Nanobody designs against yeast YDL144C

The target is YDL144C, an uncharacterized protein from Saccharomyces cerevisiae, and the binder is a 121-residue nanobody. All structures and binding effects here are computed, not measured.

Target sequence: MSRILVIGAGGVGVITALSLWLKKESDVSLVVRSDYDRVLKHGYTIESCDYGRLEGWRPHHIYSSVEDAASAADNQGYNYIVVTTKNIIDGPVNSRVSNIIRPVLEKNKELHGPQLTTHILLVQNGIDIEKEIWAEFPREQYRYTVLSGIQLIGSTKIGSGHISQVGQDHLSCGAFDPQDAAAIQAANDFVRMYSNEGQNFVEFDPRVRYSRWKKLLYNAAINTSTALVGLDVPRCLEFGVNKKSTEIEVFHPAMREIIAIAASEGIIIEEEFITMFTEITRKKVFKPSMCVDCEKGQLMELEVILGNPIRIAKRNGVATPTLSILYNLLVLVQAKLKERKGLLKFDEKTATLVDE

Starting nanobody: EVQLVESGGGLVKPGGSLRLSCAASGFTFSSYAAAWFRQAPGKEREFVSAISSGGRTVYADSVKGRFTISRDNAKNSLYLQMNSLRAEDTAVYYCAAKYPYTYNWGQYDYWGQGTLVTVSS

Co-folded model of the target and the binder:
Amino acid sequence: MSRILVIGAGGVGVITALSLWLKKESDVSLVVRSDYDRVLKHGYTIESCDYGRLEGWRPHHIYSSVEDAASAADNQGYNYIVVTTKNIIDGPVNSRVSNIIRPVLEKNKELHGPQLTTHILLVQNGIDIEKEIWAEFPREQYRYTVLSGIQLIGSTKIGSGHISQVGQDHLSCGAFDPQDAAAIQAANDFVRMYSNEGQNFVEFDPRVRYSRWKKLLYNAAINTSTALVGLDVPRCLEFGVNKKSTEIEVFHPAMREIIAIAASEGIIIEEEFITMFTEITRKKVFKPSMCVDCEKGQLMELEVILGNPIRIAKRNGVATPTLSILYNLLVLVQAKLKERKGLLKFDEKTATLVDE
Amino acid sequence: EVQLVESGGGLVKPGGSLRLSCAASGFTFSSYAAAWFRQAPGKEREFVSAISSGGRTVYADSVKGRFTISRDNAKNSLYLQMNSLRAEDTAVYYCAAKYPYTYNWGQYDYWGQGTLVTVSS
């Protein structure tokens, strides 16, 4: 029976834990930060379009921190670490995935040495999100694989211990390194453990890099633009000059730049996806996740969605005039959010940033 | 032994045309994505165009409409037809190939030695 630690107890993390728990093939642990005491005493109330209504539900174990999960007296080592948190690499040090998972990797190594391979599943947006893991955990010292989870789900925490899932769960899971046989096996095993007989849709992804670059067309062009202006997708499209300028002058050019960057990395994305991604939410009064995060005063996944592709473009000599404008304006929005959260200070007497 | 060998470079007047070729050997070229990069004197190498194993093409904005990438898998060859050449197209042009399912930090697997294109009056 696989031992699984799910990190992040937002709408995605709780439904992920529930799906694994319902399958009865896994020992499921969940890290529950701010809601820990409430969930410990009363469990979750879950209203799920996939799984129905549950009251008083808990996975097999809950912890108030990753450190507590790692140091628990009955911890026998986790086979899977599932990271469902936002990846804010320009945010606080504690939001870096390597720092989040380090206590578990160290404990697994202490308990089992080379006998346990830890499967790290990143259920996060963006590209190059796996590189931090490989840089921080040398394979000579740690036994692990890195897996990619692309999850499309309409699941939200609507109150303390209360989850509402109105969008059906779709998960694509695969290995970042398609030549790593252990990672491929671990991804297929996770698909099996997550699948609930037609209640959700889960599949193995043999082309993780292609899939992430393809999804980036939407994220880098539309999530970013809507976050910058605070509008849903239909309003962005209808408010444009002649009802056309947003798609012709912003969305399409941004998507074409992503396609060129991916091609400079040897990944060829079909140009037909520009039209497909422009159209899939044209008639849905819907704010993408980055726009929602910004409106809630939360930091955006700016670097993994825009910063990383722009850095690749600079290395490969790909022009990114549209993406660069979006990125630099959103850097200012991110700084404004950081200032409001006390993570950044501006000295108004000197008109300069206070060093940390 | 893998080799990519470019040819067809030379001196051409602005507005003129050239056709570059790249001969591939030592691997199954038909399974690979292929690309052209270029590097002008004193500048960083830049992406020009790519073609998938199935023939789908991508172009940098600076060359779109003027350059055409193509491949002949039976001859293990990659081509770049360059029309309406400008002085800023002056560069060494490199052929590159990548197996699309190989993870190697986003770089192309194999590179040629380059062929010089000079666009000058």
């Amino acid at each position: 029976m696989s031992r699984i630690l799910v990190i992040g107890a937002g709408g995605v993390g709780v439904i992920t834990a529930l799906s694994l728990w319902l399958k009865k093939e896994s020992d499921v642990s969940l890290v529950v930060r701010s809601d820990y005491d409430r969930v410990l005493k009363h469990g979750y109330t879950i209203e799920s379009c996939d799984y129905g209504r549950l009251e008083g539900w808990r996975p097999h174990h809950i912890y108030s921190s990753v450190e507590d999960a790692a140091s628990a007296a009955d911890n026998q080592g986790y086979n899977y670490i599932v990271v469902t948190t936002k990846n804010i690499i320009d945010g606080p040090v504690n939001s870096r995935v390597s720092n989040i998972i380090r206590p578990v990797l160290e404990k697994n190594k202490e308990l089992h040495g080379p006998q346990l391979t830890t499967h790290i599943l990143l259920v996060q947006n963006g590209i190059d999100i796996e590189k931090e893991i490989w840089a921080e955990f040398p394979r000579e010292q740690y036994r692990y694989t890195v897996l990619s989870g692309i999850q499309l789900i309409g699941s939200t925490k609507i109150g303390s211990g209360h989850i509402s899932q109105v969008g059906q769960d779709h998960l694509s899971c695969g290995a970042f390194d398609p030549q790593d046989a252990a990672a491929i096996q671990a991804a297929n095993d996770f698909v099996r453990m997550y699948s609930n007989e037609g209640q959700n849709f889960v599949e193995f992804d043999p082309r993780v890099r292609y899939s992430r670059w393809k999804k980036l067309l939407y994220n880098a062009a539309i999530n970013t633009s809507t976050a910058l202006v605070g509008l849903d997708v239909p309003r962005c499209l209808e408010f444009g000059v002649n009802k056309k300028s947003t798609e012709i002058e912003v969305f399409h050019p941004a998507m074409r730049e992503i396609i060129a960057i991916a091609a400079s990395e040897g990944i060829i994305i079909e140009e037909e996806f520009i039209t497909m991604f422009t159209e899939i939410t044209r008639k849905k009064v819907f704010k993408p996740s980055m726009c929602v995060d910004c409106e809630k005063g939360q930091l955006m996944e700016l670097e993994v969605i825009l910063g990383n592709p722009i850095r690749i473009a600079k290395r490969n000599g790909v022009a990114t005039p549209t993406l660069s404008i979006l990125y630099n304006l959103l850097v200012l929005v991110q700084a404004k959010l950081k200032e409001r959260k006390g993570l950044l200070k501006f000295d108004e007497k000197t008109a300069t940033l206070v060093d940390e | 032994e893998v080799q990519l060998v470019e040819s067809g470079g030379g001196l051409v007047k602005p507005g003129g045309s050239l056709r570059l070729s790249c001969a591939a050997s030592g691997f199954t070229f038909s399974s690979y994505a292929a690309a052209w990069f270029r590097q002008a004197p004193g500048k960083e190498r830049e992406f020009v165009s790519a073609i998938s194993s199935g023939g789908r093409t991508v172009y940098a904005d600076s060359v779109k409409g003027r350059f055409t990438i193509s491949r002949d898998n039976a001859k293990n060859s990659l081509y770049l037809q360059m029309n309406s050449l400008r002085a800023e197209d002056t560069a060494v042009y490199y052929c590159a190939a990548k197996y699309p399912y190989t993870y190697n930090w986003g770089q192309y697997d194999y590179w040629g030695q380059g062929t010089l294109v000079t666009v000058s009056s």

The target site includes helix and loop residues from Ile259 to Glu271 and from Arg315 to Val318, along with Asp128, Glu130, Lys131, Trp134, the Phe176 to Gln179 loop and Arg209. Numbering is sequential along each chain, with no antibody scheme. Each design mutates the baseline, meaning the best nanobody so far.

Design 1. Tyr101Lys and Gln107Glu both fall in CDR3. The starting nanobody has no reliable placement on the target, so the old contacts are unknown. The predicted effect of the pair is stronger binding. Lys101 grazes target Pro178 and Gln179, while Glu107 has no consistent partner, and contacts this light do not explain the gain. Both mutations enter the baseline.

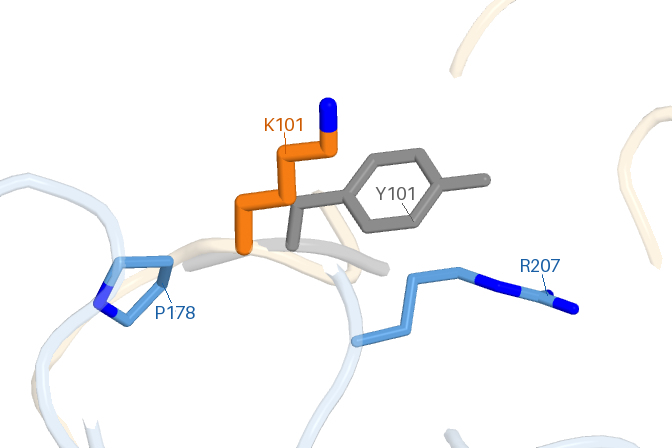
Tyr101Lys with target Pro178 and Arg207, showing the old side chain in gray, the new one in orange and target residues in blue. These views use one predicted model apiece and draw its polar contacts as dashes; only those that persist from model to model count as bonds in the text.

Design 2. Val58Met in CDR2 accompanies Lys98Thr and Gly106Tyr in CDR3. Val58 rests against target Ile259, Ala260 and Ala263, Lys98 against target Gly266, and Gly106 skims target Arg209, Ser264 and Glu265. The variant is expected to bind far less avidly than the baseline and is dropped. It no longer docks convincingly. Disturbing the valine's hydrophobic fit could contribute, but no mutation is isolated.

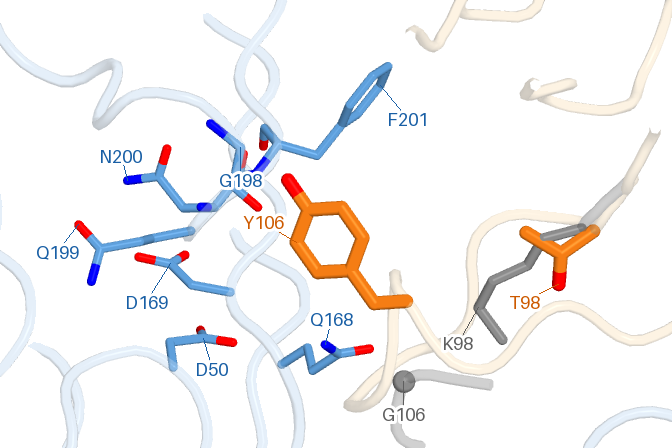
Gly106Tyr and Lys98Thr, with the old binder overlaid on the new pose and target residues including Asp50, Gln168, Asp169 and Phe201.

Design 3. Ala33Leu in CDR1 joins Tyr103Thr, Trp105Val and Gly106Tyr in CDR3. Tyr103 lies against target Trp134 and Asp177. The others make only light contact: Ala33 with target Gly266, Trp105 around target Glu130 and Trp134, and Gly106 around target Glu265. The modelled grip is far looser than before, and the baseline stands. No dependable bound arrangement emerges, possibly because removing both aromatic rings costs packing surface, though the four effects cannot be separated.

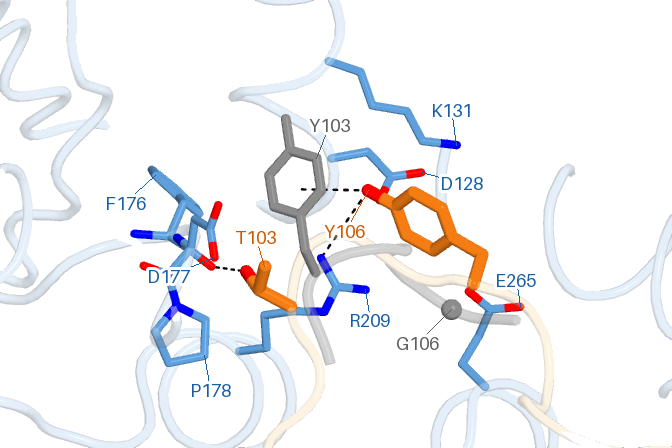
Tyr103Thr and Gly106Tyr with target residues including Lys131, Asp177, Arg209 and Glu265.

Design 4. Asn104Asp and the reversion Glu107Gln change CDR3 residues that have no lasting target contact. Computed target engagement is reduced relative to the baseline, so neither is kept. Asp104 makes a backbone hydrogen bond to target Arg209 and leans on target Ile267. These added contacts do not account for the loss, although a carboxylate here may be poorly suited to a site rich in acidic residues.

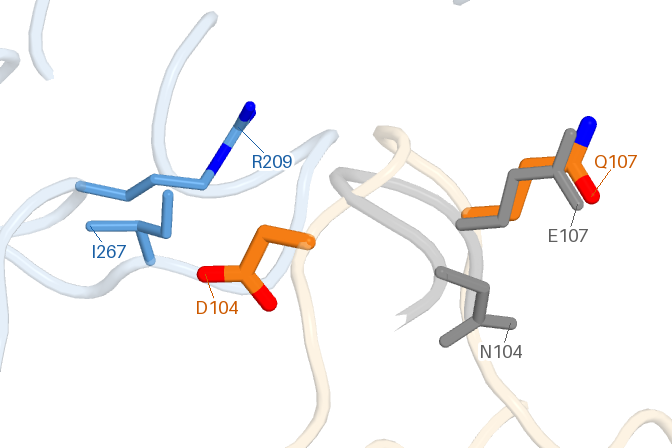
Asn104Asp and Glu107Gln with target Arg209 and Ile267, the old binder overlaid on the new pose.

Design 5. Ser53Glu in CDR2 comes with Tyr99Thr, Asn104Lys and Glu107Gln in CDR3. None of the old residues consistently touches the target. The predicted effect is that binding gets much stronger, and all four carry forward. Lys104 brushes target Arg209, Gln107 brushes target Glu265 and Arg315, and Glu53 and Thr99 have no regular partners. Binder Lys64 also approaches the like-charged target Arg256. A more positive CDR3 may suit the acidic site, but the contacts leave so large a gain unexplained.

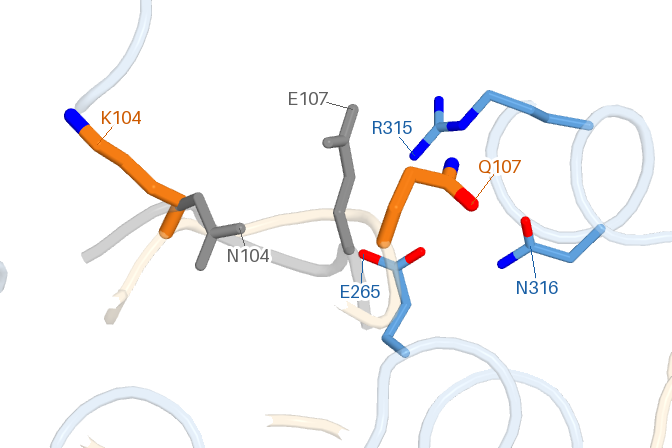
Glu107Gln and Asn104Lys with target Glu265, Arg315 and Asn316.

Design 6. Lys98Arg, Trp105Tyr and Gly106His are all in CDR3. Lys98 meets target Gly266, Trp105 sits against target Lys131 and Trp134, and Gly106 skims target Arg209, Ser264, Glu265 and Arg315. The variant is predicted to bind less avidly than the baseline and is set aside. Arg98 hydrogen-bonds to the target Glu265 backbone, Tyr105 hydrogen-bonds to target Trp134, and His106 makes only glancing contact. Binder Arg98 and Lys104 lie near target Arg209 and Arg139, respectively, while binder Tyr103 loses its packing with target Pro178 and Arg209. Repulsion and shifted packing may together outweigh the new bonds.

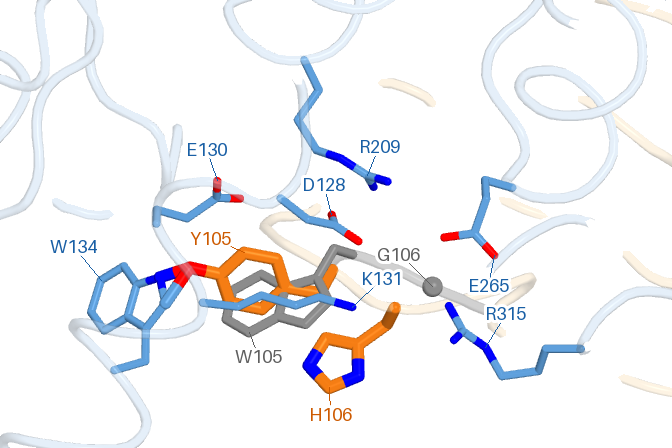
Trp105Tyr and Gly106His with target residues including Glu130, Lys131, Trp134 and Glu265.

Design 7. Tyr103Leu alone replaces a CDR3 ring lying against target Asp177, Pro178 and Arg209. The computed grip is looser than before, so tyrosine stays. Leucine contacts target Asp177, Pro178 and Gln179 but no longer Arg209. Binder Phe47 loses its backbone hydrogen bond with target Gly317, and binder Tyr108 its packing with target Ser264. Although other contacts form, the cost may reflect this wider shift as much as the missing ring.

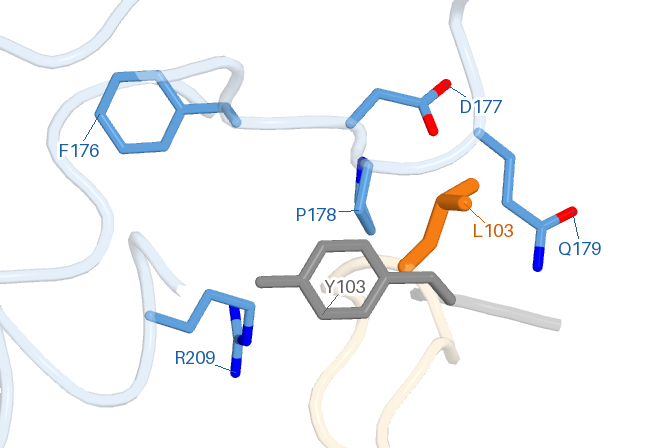
Tyr103Leu with target Phe176, Asp177, Pro178, Gln179 and Arg209.

Design 8. Lys104Arg and Gly106His alter CDR3 residues that both graze target Arg209, with Gly106 also near target Ser264, Glu265 and Arg315. Predicted engagement falls relative to the baseline, which is retained. His106 nestles against target Lys131, Glu265 and Arg315 and hydrogen-bonds to them. However, the binder again loses the Phe47 bond to target Gly317 and the Tyr108 packing with target Ser264. The local gains may come at the expense of overall fit.

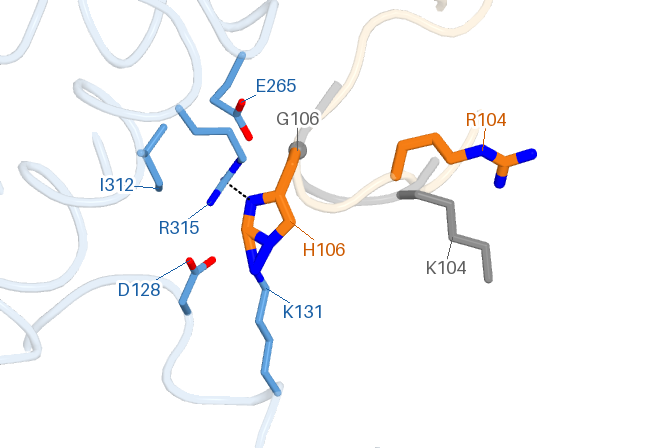
Gly106His and Lys104Arg with target Asp128, Lys131, Glu265, Ile312 and Arg315.

Design 9. Ala33Val in CDR1 is paired with Tyr108Trp in CDR3. Ala33 just reaches target Gly266. Tyr108 rests on target Ser264 and Gly266 and hydrogen-bonds to the target backbone at Ala263 and Gly266. The expected effect is stronger binding, and both mutations join the baseline. Val33 fits against target Gly266 and Ile268. Trp108 covers target Ser264 through Gly266 and hydrogen-bonds to the Ser264 backbone, while binder Lys98 trades its packing for a bond to the target Glu265 backbone. The larger side chains plausibly cover this surface better, since glycine leaves the backbone accessible.

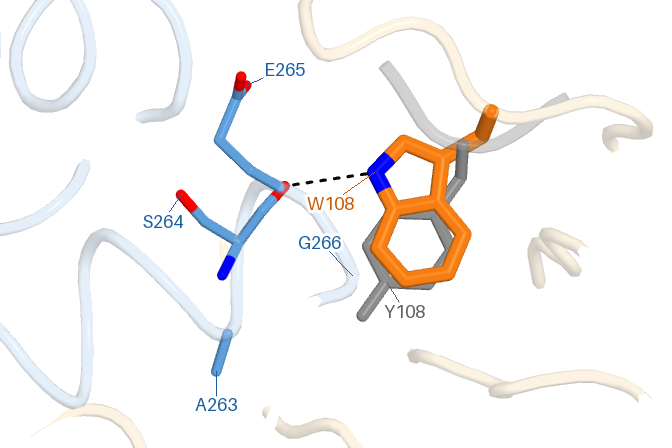
Tyr108Trp with target Ala263, Ser264, Glu265 and Gly266.

Design 10. Ser31Asp and Val33Ala in CDR1 accompany Glu53Ser in CDR2. Of the old residues, only Val33 has consistent partners, target Gly266 and Ile268. The variant is expected to bind less avidly than the baseline and is discarded. Ala33 only grazes target Gly266, Asp31 and Ser53 find no stable contact, and binder Gly106 loses a backbone hydrogen bond to target Glu265. Lost valine packing is the likeliest cause.

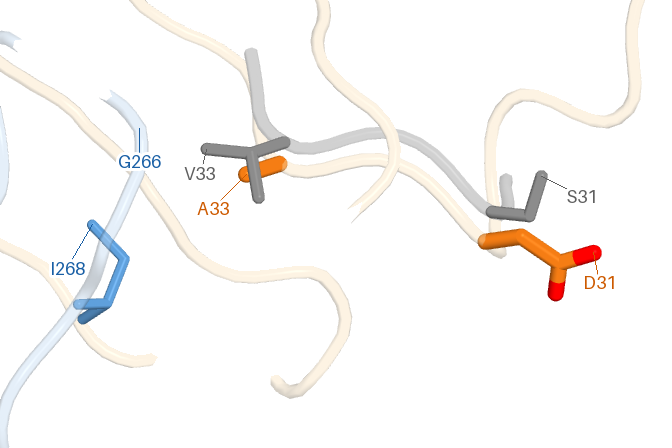
Val33Ala and Ser31Asp with target Gly266 and Ile268.

Design 11. Ala60Val in the framework and Thr99Asn in CDR3 replace residues without persistent target contact. The modelled grip is slightly tighter than before, and both are kept. Neither new residue engages the target consistently, and binder Phe37 loses its packing with target Ser264, so the contacts offer no reason for the small gain.

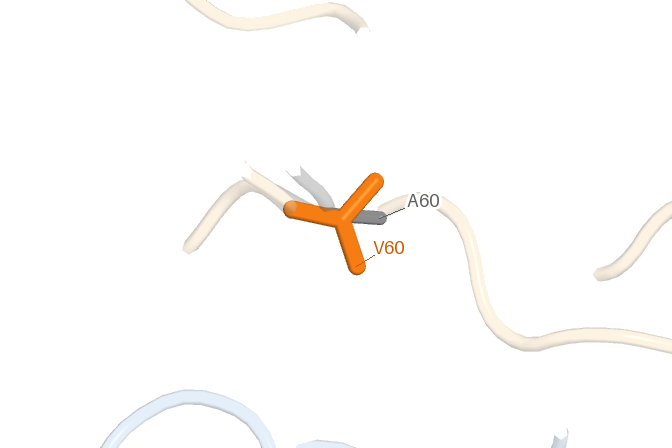
Ala60Val, with no target residue close enough to draw.

Design 12. Arg56Lys in CDR2 comes with Tyr103Val in CDR3. Arg56 lies against target Glu270. Tyr103 hydrogen-bonds to target Glu130 and Trp134 and also contacts target Phe176 through Pro178 and Arg209. Computed engagement is comparable to the baseline, which stays in place. Lys56 gains a salt bridge to target Glu270. Val103 keeps only target Asp177 and Pro178, but binder Trp105 moves from target Lys131 onto Phe176, Asp177 and Arg209. The bridge and the shifted tryptophan may compensate for the lost tyrosine.

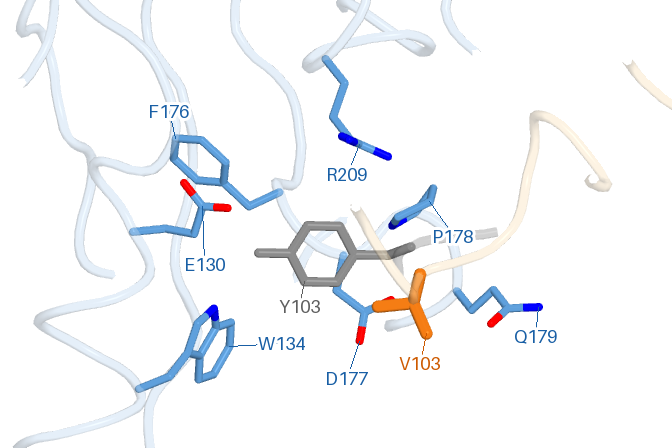
Tyr103Val with target Glu130, Trp134, Phe176 through Gln179 and Arg209.

Design 13. Trp108Asp replaces the CDR3 ring that covers target Ser264 through Gly266 and bonds to the backbone there. The predicted effect is weaker binding, so tryptophan remains. Asp108 holds no lasting contact, and binder Lys98 loses its bond to target Glu265. Binder Trp105 picks up target Glu265 and Gly266, apparently without making up the difference. Aspartate is probably too small to cover this surface, and its charge may be unwelcome.

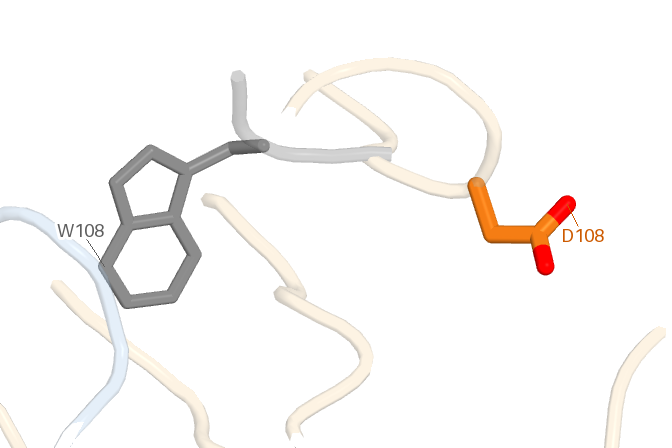
Trp108Asp, with the old binder overlaid on the new pose and no target residue near enough to draw.

Design 14. Ser31Asp, Glu53Ser and Gly106Tyr span the three CDRs. Ser31 and Glu53 lack regular partners, while Gly106 makes a backbone hydrogen bond to target Glu265. The variant is expected to bind about as well as the baseline and is not adopted. Tyr106 keeps that bond, hydrogen-bonds to target Asp128 and Lys131, and lies against target Lys131, Ile312 and Arg315. The cost of burying polar groups may offset these contacts. Tyrosine appears tolerated here, so it need not be what undid designs 2 and 3.

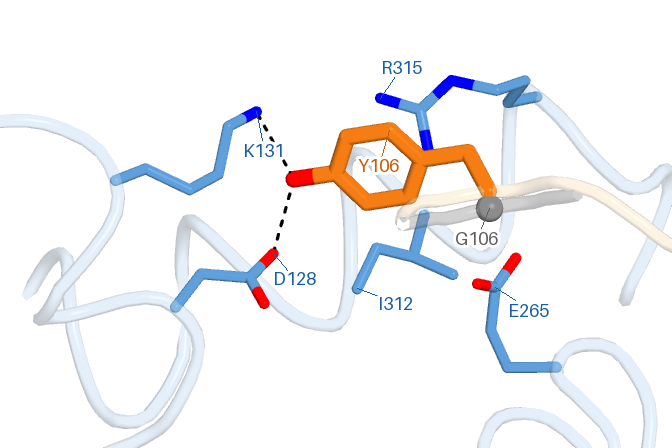
Gly106Tyr with target Asp128, Lys131, Glu265, Ile312 and Arg315.

Design 15. Ser31Asp in CDR1 and Glu53Ser in CDR2 now appear by themselves, at positions without stable target contact. The predicted grip is no tighter or looser than before, and the baseline is unchanged. The new residues also lack partners. The pair's neutrality points to Val33Ala as the cause of the loss in design 10, though the baselines differ a little.

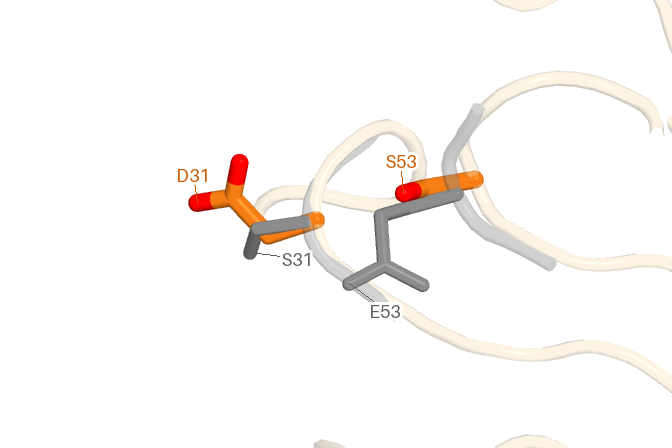
Ser31Asp and Glu53Ser, with no target residue within drawing distance.

The best overall is design 11, which has a confidently modelled interface and is predicted to bind far better than the start. It carries Ala33Val, Ser53Glu, Ala60Val, Tyr99Asn, Tyr101Lys, Asn104Lys and Tyr108Trp.

Final nanobody: EVQLVESGGGLVKPGGSLRLSCAASGFTFSSYVAAWFRQAPGKEREFVSAISEGGRTVYVDSVKGRFTISRDNAKNSLYLQMNSLRAEDTAVYYCAAKNPKTYKWGQWDYWGQGTLVTVSS

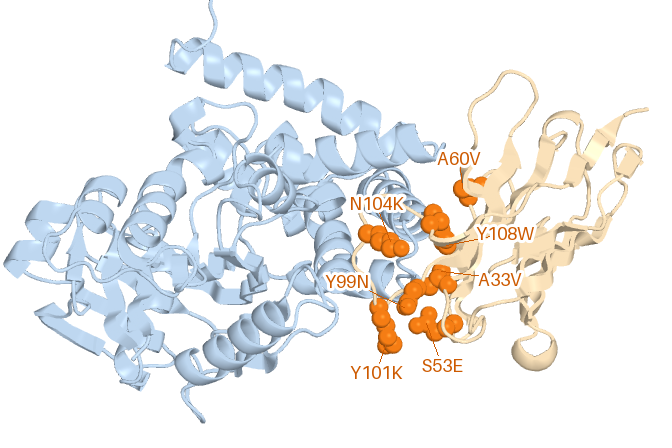
The final complex, with the target pale blue, the binder pale orange and side chains that differ from the start as orange spheres.

The predictions favor a binder that covers target Ile259 through Ile268 with nonpolar side chains. The clearest support is for a large aromatic at binder position 108 and valine at 33, with Val58 adding hydrophobic contact. In the binder framework, Phe47 rests against target Ala263, Ser264 and Val318 and bonds backbone to backbone with target Asn316, while Lys64 forms a salt bridge with target Glu271.

Around target Glu130, Trp134 and Arg209, the favored arrangement uses binder Tyr103 and Trp105, aromatics that can both pack and hydrogen-bond. Binder Lys98 bonds to the target Glu265 backbone, and Lys104 and Gly106 bond through their own backbones. Binder positions 31 and 53 appear permissive.

The predictions argue against shrinking the binder's side chains at 33 or 108, or removing the ring at 103 without compensation. Aspartate at 104 and histidine at 106 are also suspect, though tested only alongside other mutations. Extra contacts at 106 bring no predicted gain, so preserving the fit across framework and CDRs seems to matter more than adding bonds at one position.